The target is the bacterial large ribosomal subunit protein bL9.

Target sequence: MEVILLQDVKNVGKKGEIVKVADGYARNFLLARKMAVPASAKGIAIKNKQDQEEQERYKQAKQEAGELKNKLEETTVVIYATAGKEGKMFGAISARQICDEIKKQHGYDVDKKKFIGENSIKVLGTTVLENELFKGVVAKIKVDVRAKE

Starting binder: PSQEEKVRAAKEMLMDLMEKVVNGEKLDPKDVKRFEELFNEVMAGKLSKQDKKDLLDLLQGMMNMLKDSEDPQEKEYFKIFKRQYEQVKAAQ

This is the structural model for those sequences.
């Protein structure tokens, strides 16, 4: 019996996949527990359309992340920090503060939890941080920390 | 309980175990043991042609989900379900 899976089933197939399984396994388990639906010409067409729409959404999201990456890499975020007489900062510039300033100065939304490696700045001058905007799309963000007078 | 009721209960109990495996949950050894006890009661009676086919298909489905597991507990369960499959296959 051919069925369309509504969820992943180990060693059988992935969600949305059309698989052929033993009739009793399909009728008594997969269909009865709503883990699959019968594969019909209509069901196959619906699944194929849904797969295509999902692929288009993924491709669009990746493209938008790439455009944001380009915009972020063309800008520099300026942050003023209090420093002592010898130029030492009293604390670190946090990931949250960096993202807040990116939003304030340039209008971009960057997820503070997606910084790769270092996610704070403890020195004056320009630091480059990396943020994964999307799987496989990493932006190098320039942050220029200047002393506040 | 009638033989038909025991078979229905055994199928439901097996399917509950199978659903836990699909959802990535670990099986409770007590539930597996309870299923083994009910299965033995079912095998003491007669199986219809349809019930035999259903149990074979369900047991094979469970075995297939467990066959490549690295978990020592799931490897032991695979052996239990394989033995049960052989018993149903041999039954009249």
């Amino acid at each position: 019996m051919e069925v369309i899976l509504l969820q992943d089933v180990k060693n059988v197939g992935k969600k949305g996949e059309i698989v052929k399984v033993a009739d009793g396994y399909a009728r008594n388990f997969l269909l009865a527990r709503k883990m699959a639906v019968p594969a019909s010409a209509k069901g196959i067409a619906i699944k194929n359309k849904q797969d295509q729409e999902e692929q288009e959404r993924y491709k669009q999201a990746k493209q938008e992340a790439g455009e944001l990456k380009n915009k972020l890499e063309e800008t520099t975020v300026v942050i003023y920090a209090t420093a002592g007489k010898e130029g030492k900062m009293f604390g670190a510039i946090s990931a949250r503060q960096i993202c807040d300033e990116i939003k304030k100065q340039h209008g971009y939304d960057v997820d503070k939890k997606k910084f790769i490696g270092e996610n704070s700045i403890k020195v004056l001058g320009t630091t480059v941080l990396e943020n994964e905007l999307f799987k496989g799309v990493v932006a190098k963000i320039k942050v220029d920390v200047r002393a506040k007078e | 309980p009638s033989q038909e009721e025991k078979v229905r209960a055994a199928k439901e109990m097996l399917m509950d175990l199978m659903e836990k495996v699909v959802n990535g949950e670990k099986l409770d050894p007590k539930d597996v043991k309870r299923f083994e006890e009910l299965f033995n009661e079912v095998m003491a009676g007669k199986l219809s042609k349809q019930d035999k086919k259903d149990l074979l298909d369900l047991l094979q489905g469970m075995m297939n989900m467990l066959k490549d597991s690295e978990d020592p507990q799931e490897k032991e369960y695979f052996k239990i379900f394989k033995r049960q499959y052989e018993q149903v296959k041999a039954a009249q």

Every structure and binding outcome here comes from computation, and none has been measured.

## Design 1: N64L

We begin on the binder's third helix with N64L, whose predicted affinity comes out ahead of the starting design's. Asparagine's hydrogen bond to the backbone of target N11 goes, while the bond from the binder's own backbone stays. Leucine rests against target N11 and V12, and this added packing probably outweighs the loss. Nearby, binder M65 now reaches target V9, and the backbone of binder K67 bonds to target N11. This becomes our template, the design we build on.

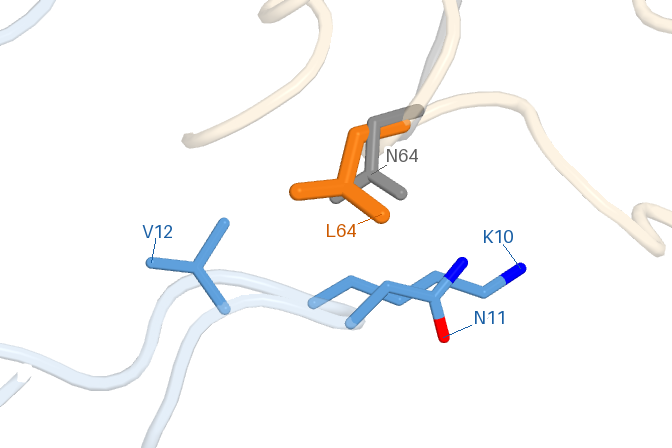
N64L beside target K10, N11 and V12, with the old side chain gray, the new one orange and the target's residues blue. The close-ups each come from a single predicted structure, whose polar contacts are dashed; the description keeps to bonds found in a majority of the models.

## Design 2: D57S

Given D57S, also on helix 3, the variant is expected to fall short of the template in binding. Aspartate lies against target A22 and G24 and hydrogen-bonds to the G24 backbone. Serine still touches G24, but leaves A22 and bonds to target N28 instead. Contacts come and go elsewhere, apparently without making up for that backbone anchor.

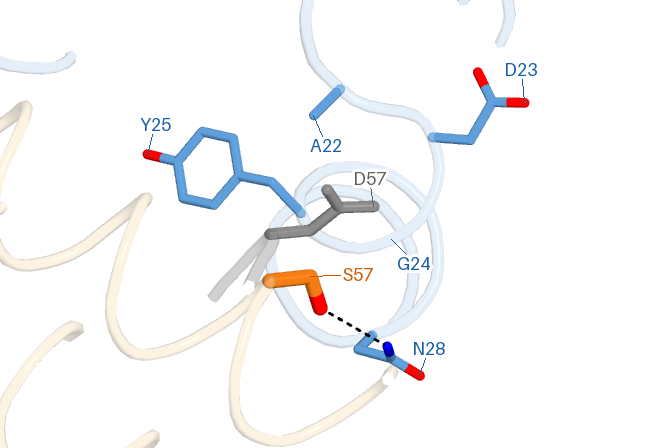
D57S with target A22, G24 and N28.

## Design 3: M15I and M18K

Now we move to helix 1 with M15I and M18K. Against the target, this variant is predicted to perform far worse than the template. Both methionines lean on target F29, with M15 also meeting target N28 and M18 target Y25. The variant has no reliable bound structure to inspect. A charged lysine facing aromatic rings is a plausible cause, but we cannot separate the replacements.

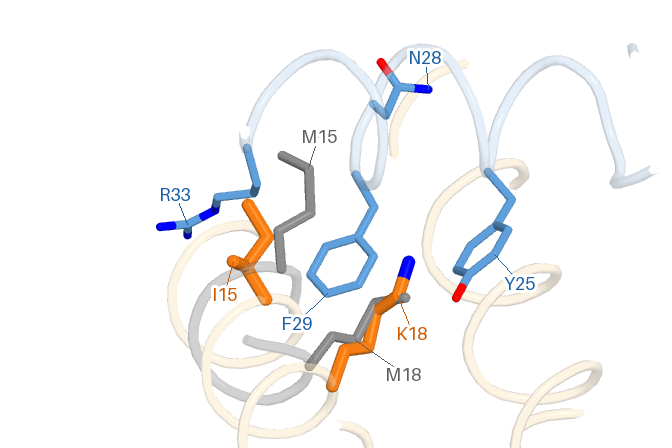
M15I and M18K with target Y25, N28, F29 and R33.

## Design 4: N23Q and K67L

Next come N23Q on helix 1 and K67L in a loop, and predicted affinity worsens. Binder N23 only grazes target Q7, and glutamine finds no lasting partner. Position 67 bonds to target N11 through its backbone with either side chain. These small differences do not explain the drop.

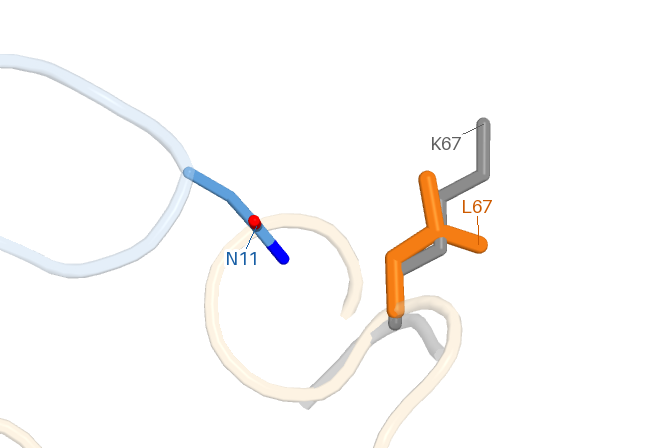
K67L beside target N11.

## Design 5: M15L and K82Q

With M15L on helix 1 and K82Q on helix 4, modelled affinity comes out ahead of the template's. Leucine stays against target F29 but lets go of target N28, and binder M65 now joins it on F29. Position 82 has no stable contact before or after. A shorter side chain may fit better at 15, though neither replacement is tested alone. Both go into the template.

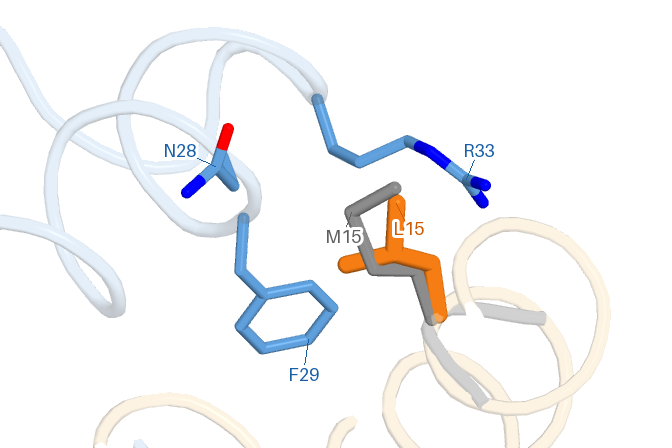
M15L with target N28, F29 and R33.

## Design 6: L15Y

Given L15Y, the variant is expected to fall far short of the template in binding. Where leucine touches only target F29, tyrosine spreads across target N28, F29 and R33 and bonds to the N28 backbone. Meanwhile, binder L64 loses its packing against target N11. So more local contact need not help: the large ring may disturb how the rest of the binder sits.

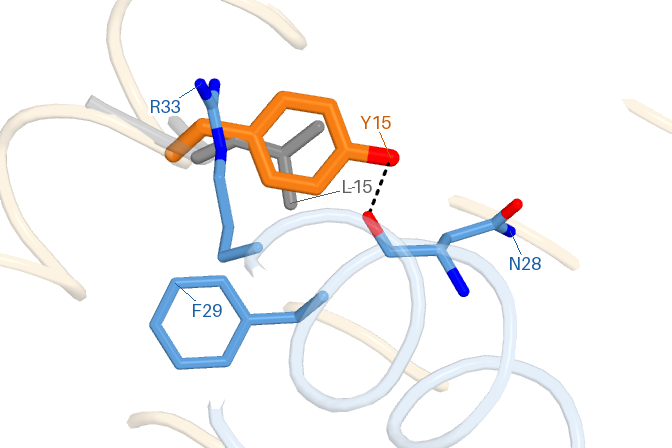
L15Y with target N28, F29 and R33.

## Design 7: M18N

Against the target, the M18N variant is predicted to perform far worse than the template. Methionine reaches from helix 1 to target Y25 and F29, and with asparagine no dependable binding arrangement emerges. This time position 18 changes alone, which suggests that those rings need a nonpolar partner and that a short, polar amide cannot serve.

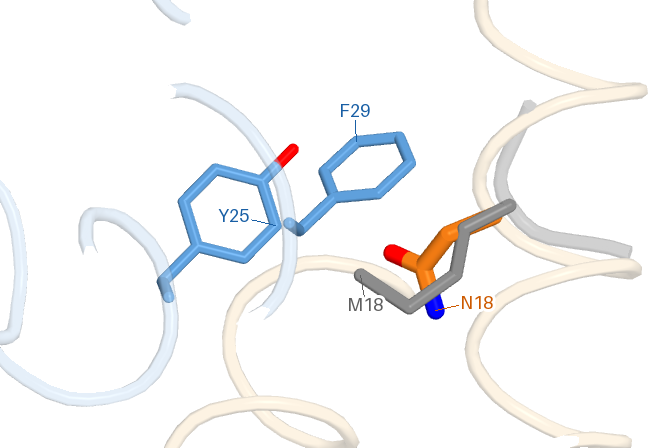
M18N with target Y25 and F29.

## Design 8: L64N

L64N puts the original residue back on helix 3, and computed affinity falls. Asparagine recovers its bond to the backbone of target N11 but gives up the packing on target N11 and V12. Binder M65 also leaves target V9 and F29, and binder K67 loses its backbone bond. Leucine seems to support its neighbors' contacts as well as its own.

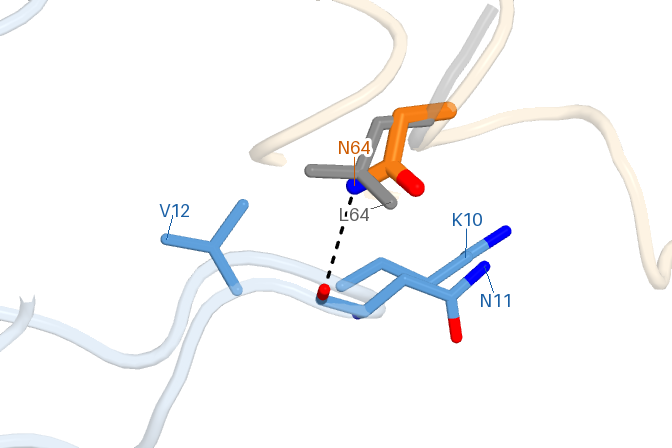
L64N with target K10, N11 and V12.

## Design 9: D57W

The predicted affinity of the D57W variant, set against the template, comes out far behind. Aspartate sits close to target A22 and G24, bonded to the glycine's backbone, while the tryptophan variant cannot be placed on the target with confidence. Glycine lets a partner approach closely, so a bulky ring probably lacks room, and it cannot accept a hydrogen bond as aspartate does.

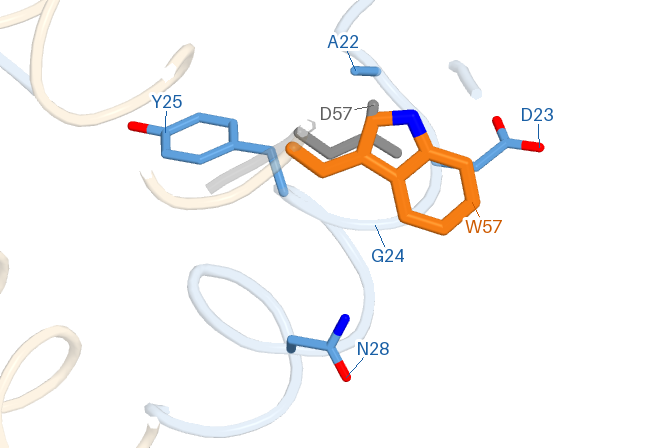
D57W with target A22, G24 and Y25.

## Design 10: L15T

Given L15T, back on helix 1, the variant is expected to surpass the template in binding. Threonine keeps leucine's contact with target F29 and adds a hydrogen bond to target R33. This small side chain carries both a methyl and a hydroxyl group, which likely suits a spot between an aromatic ring and an arginine. We carry T15 forward.

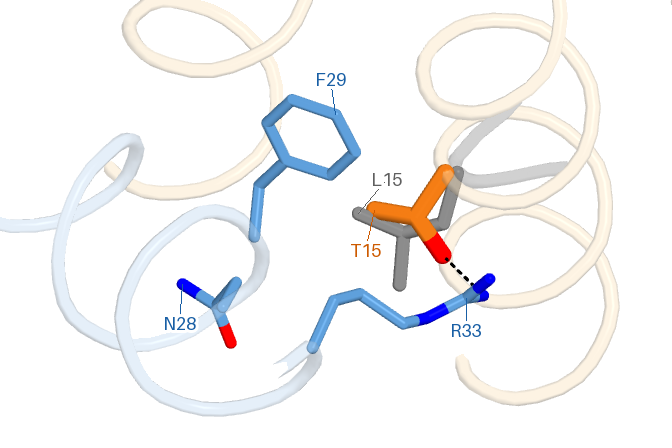
L15T with target N28, F29 and R33.

## Design 11: T15Y and G61Y

With T15Y on helix 1 and G61Y on helix 3, the variant is predicted to perform far worse than the template. Binder Y15 meets target N28 and F29 but lacks threonine's bond to target R33. Binder G61 hardly reaches target Y25, whereas Y61 presses against target V12, V21, A22 and Y25 and bonds to the A22 backbone.

Other contacts shift: binder L58 moves from target N28 to Y25, binder V22 leaves target M35, and binder L64 leaves target V12. The added bulk may unseat the helices. Since tyrosine at 15 already fares badly alone, we cannot say what G61Y contributes.

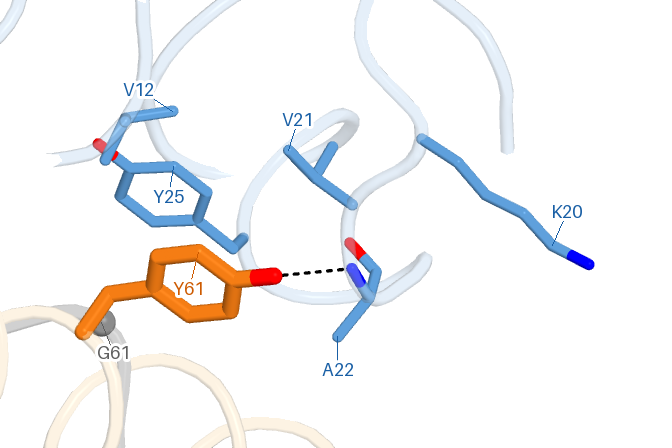
G61Y with target V12, V21, A22 and Y25.

## Design 12: M65H

Next is M65H on helix 3, and predicted affinity holds about level. Methionine touches target V9 and F29. Histidine keeps F29 and trades V9 for packing and a hydrogen bond with target Y25. Elsewhere, binder E19 gains target F29 and binder D57 gains target Y25, while binder V22 loses target M35. The exchanges appear to cancel, and the template keeps M65.

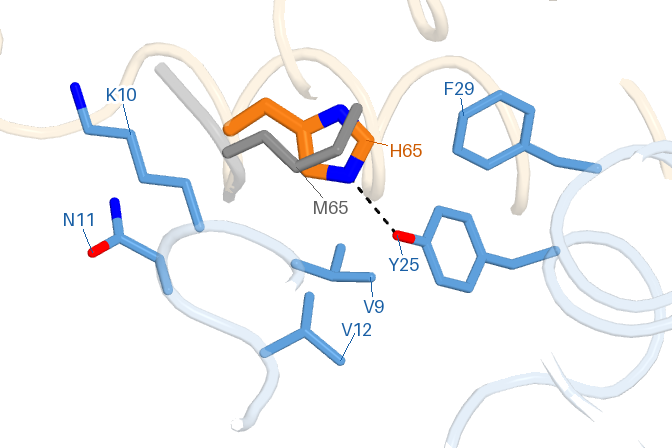
M65H with target V9, Y25 and F29.

## Design 13: K33Q

The computed affinity of the K33Q variant comes out roughly even with the template's. This position is on helix 2, and neither lysine nor glutamine makes a lasting contact with the target, so removing the charge presumably matters little. The template is unchanged.

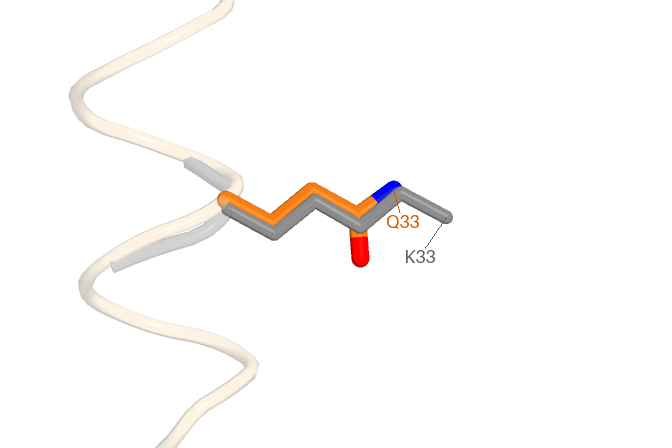
K33Q, with no target residue near enough to be drawn.

## Design 14: M65H and Q84N

Given M65H together with Q84N on helix 4, the variant is expected to roughly equal the template in binding. Histidine again exchanges target V9 for Y25 while staying on F29, with the same shifts elsewhere. Position 84 has no steady partner in either form and seems to add nothing. Neither replacement is kept.

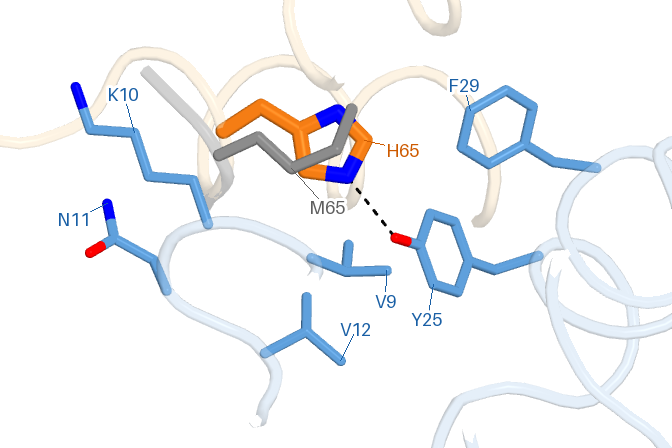
M65H beside target V9, Y25 and F29.

## Design 15: L64N

We return to L64N, now with T15 in place, and the variant is predicted to perform worse than the template. Once more, a bond to the target's backbone replaces packing on target N11 and V12. Binder D54 gains packing on target N28, but binder V22 and M65 both lose target V9, and M65 also loses target F29. The lost packing again seems to be worth more.

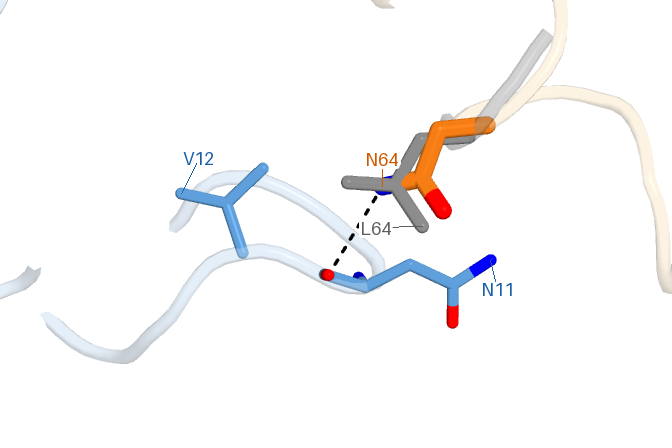
L64N with target N11 and V12.

## Design 16: L64F

With L64F at the same position, modelled affinity worsens. Phenylalanine keeps the backbone bond to target N11 and lies against target N11 and V12, just as leucine does. The contacts do not explain the difference, although a larger, flat ring may simply fit less well. Leucine stays.

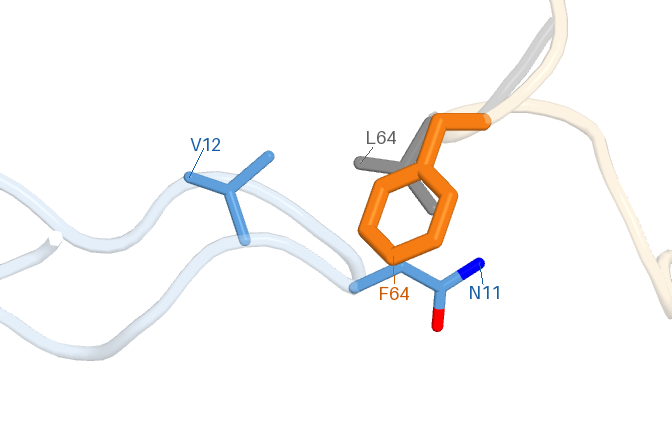
L64F with target N11 and V12.

## What this target wants

The best design overall is design 10, which differs from the start by M15T, N64L and K82Q. It is predicted to bind far better than the starting binder, and its interface is modelled with confidence.

Final binder: PSQEEKVRAAKEMLTDLMEKVVNGEKLDPKDVKRFEELFNEVMAGKLSKQDKKDLLDLLQGMMLMLKDSEDPQEKEYFKIFQRQYEQVKAAQ

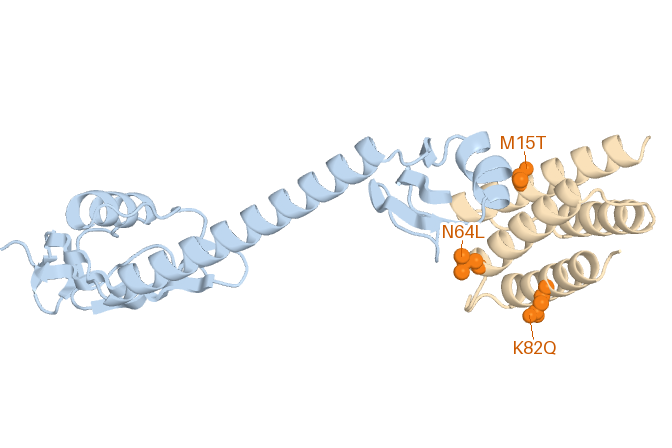
The final complex, with the target pale blue, the binder pale orange and the side chains changed by M15T, N64L and K82Q as orange spheres.

So what do the predictions favor? Binder helices 1 and 3 carry the interface. On helix 1, they favor nonpolar M18 against target Y25 and F29, and a compact residue at 15, with threonine the best tried, touching target F29 and bonding to target R33. Binder D16 and E19 form salt bridges with that arginine, and binder V22 covers target V9, F29 and M35, though these three positions are never varied.

On helix 3, the predictions favor aspartate at 57 against the backbone of target G24, and leucine at 64 against the target loop at N11 and V12. Position 65 takes methionine or histidine about equally well beside target F29. Binder D54 and L58, also unvaried, meet target N28, and the backbone of binder K67 bonds to target N11.

The predictions argue against tyrosine at 15, a polar residue at 18, serine or tryptophan at 57, and asparagine or phenylalanine at 64. Replacements away from the interface, at 33 and 84, make little difference. Above all, they favor modestly sized side chains that fit their own site and leave the neighboring contacts intact.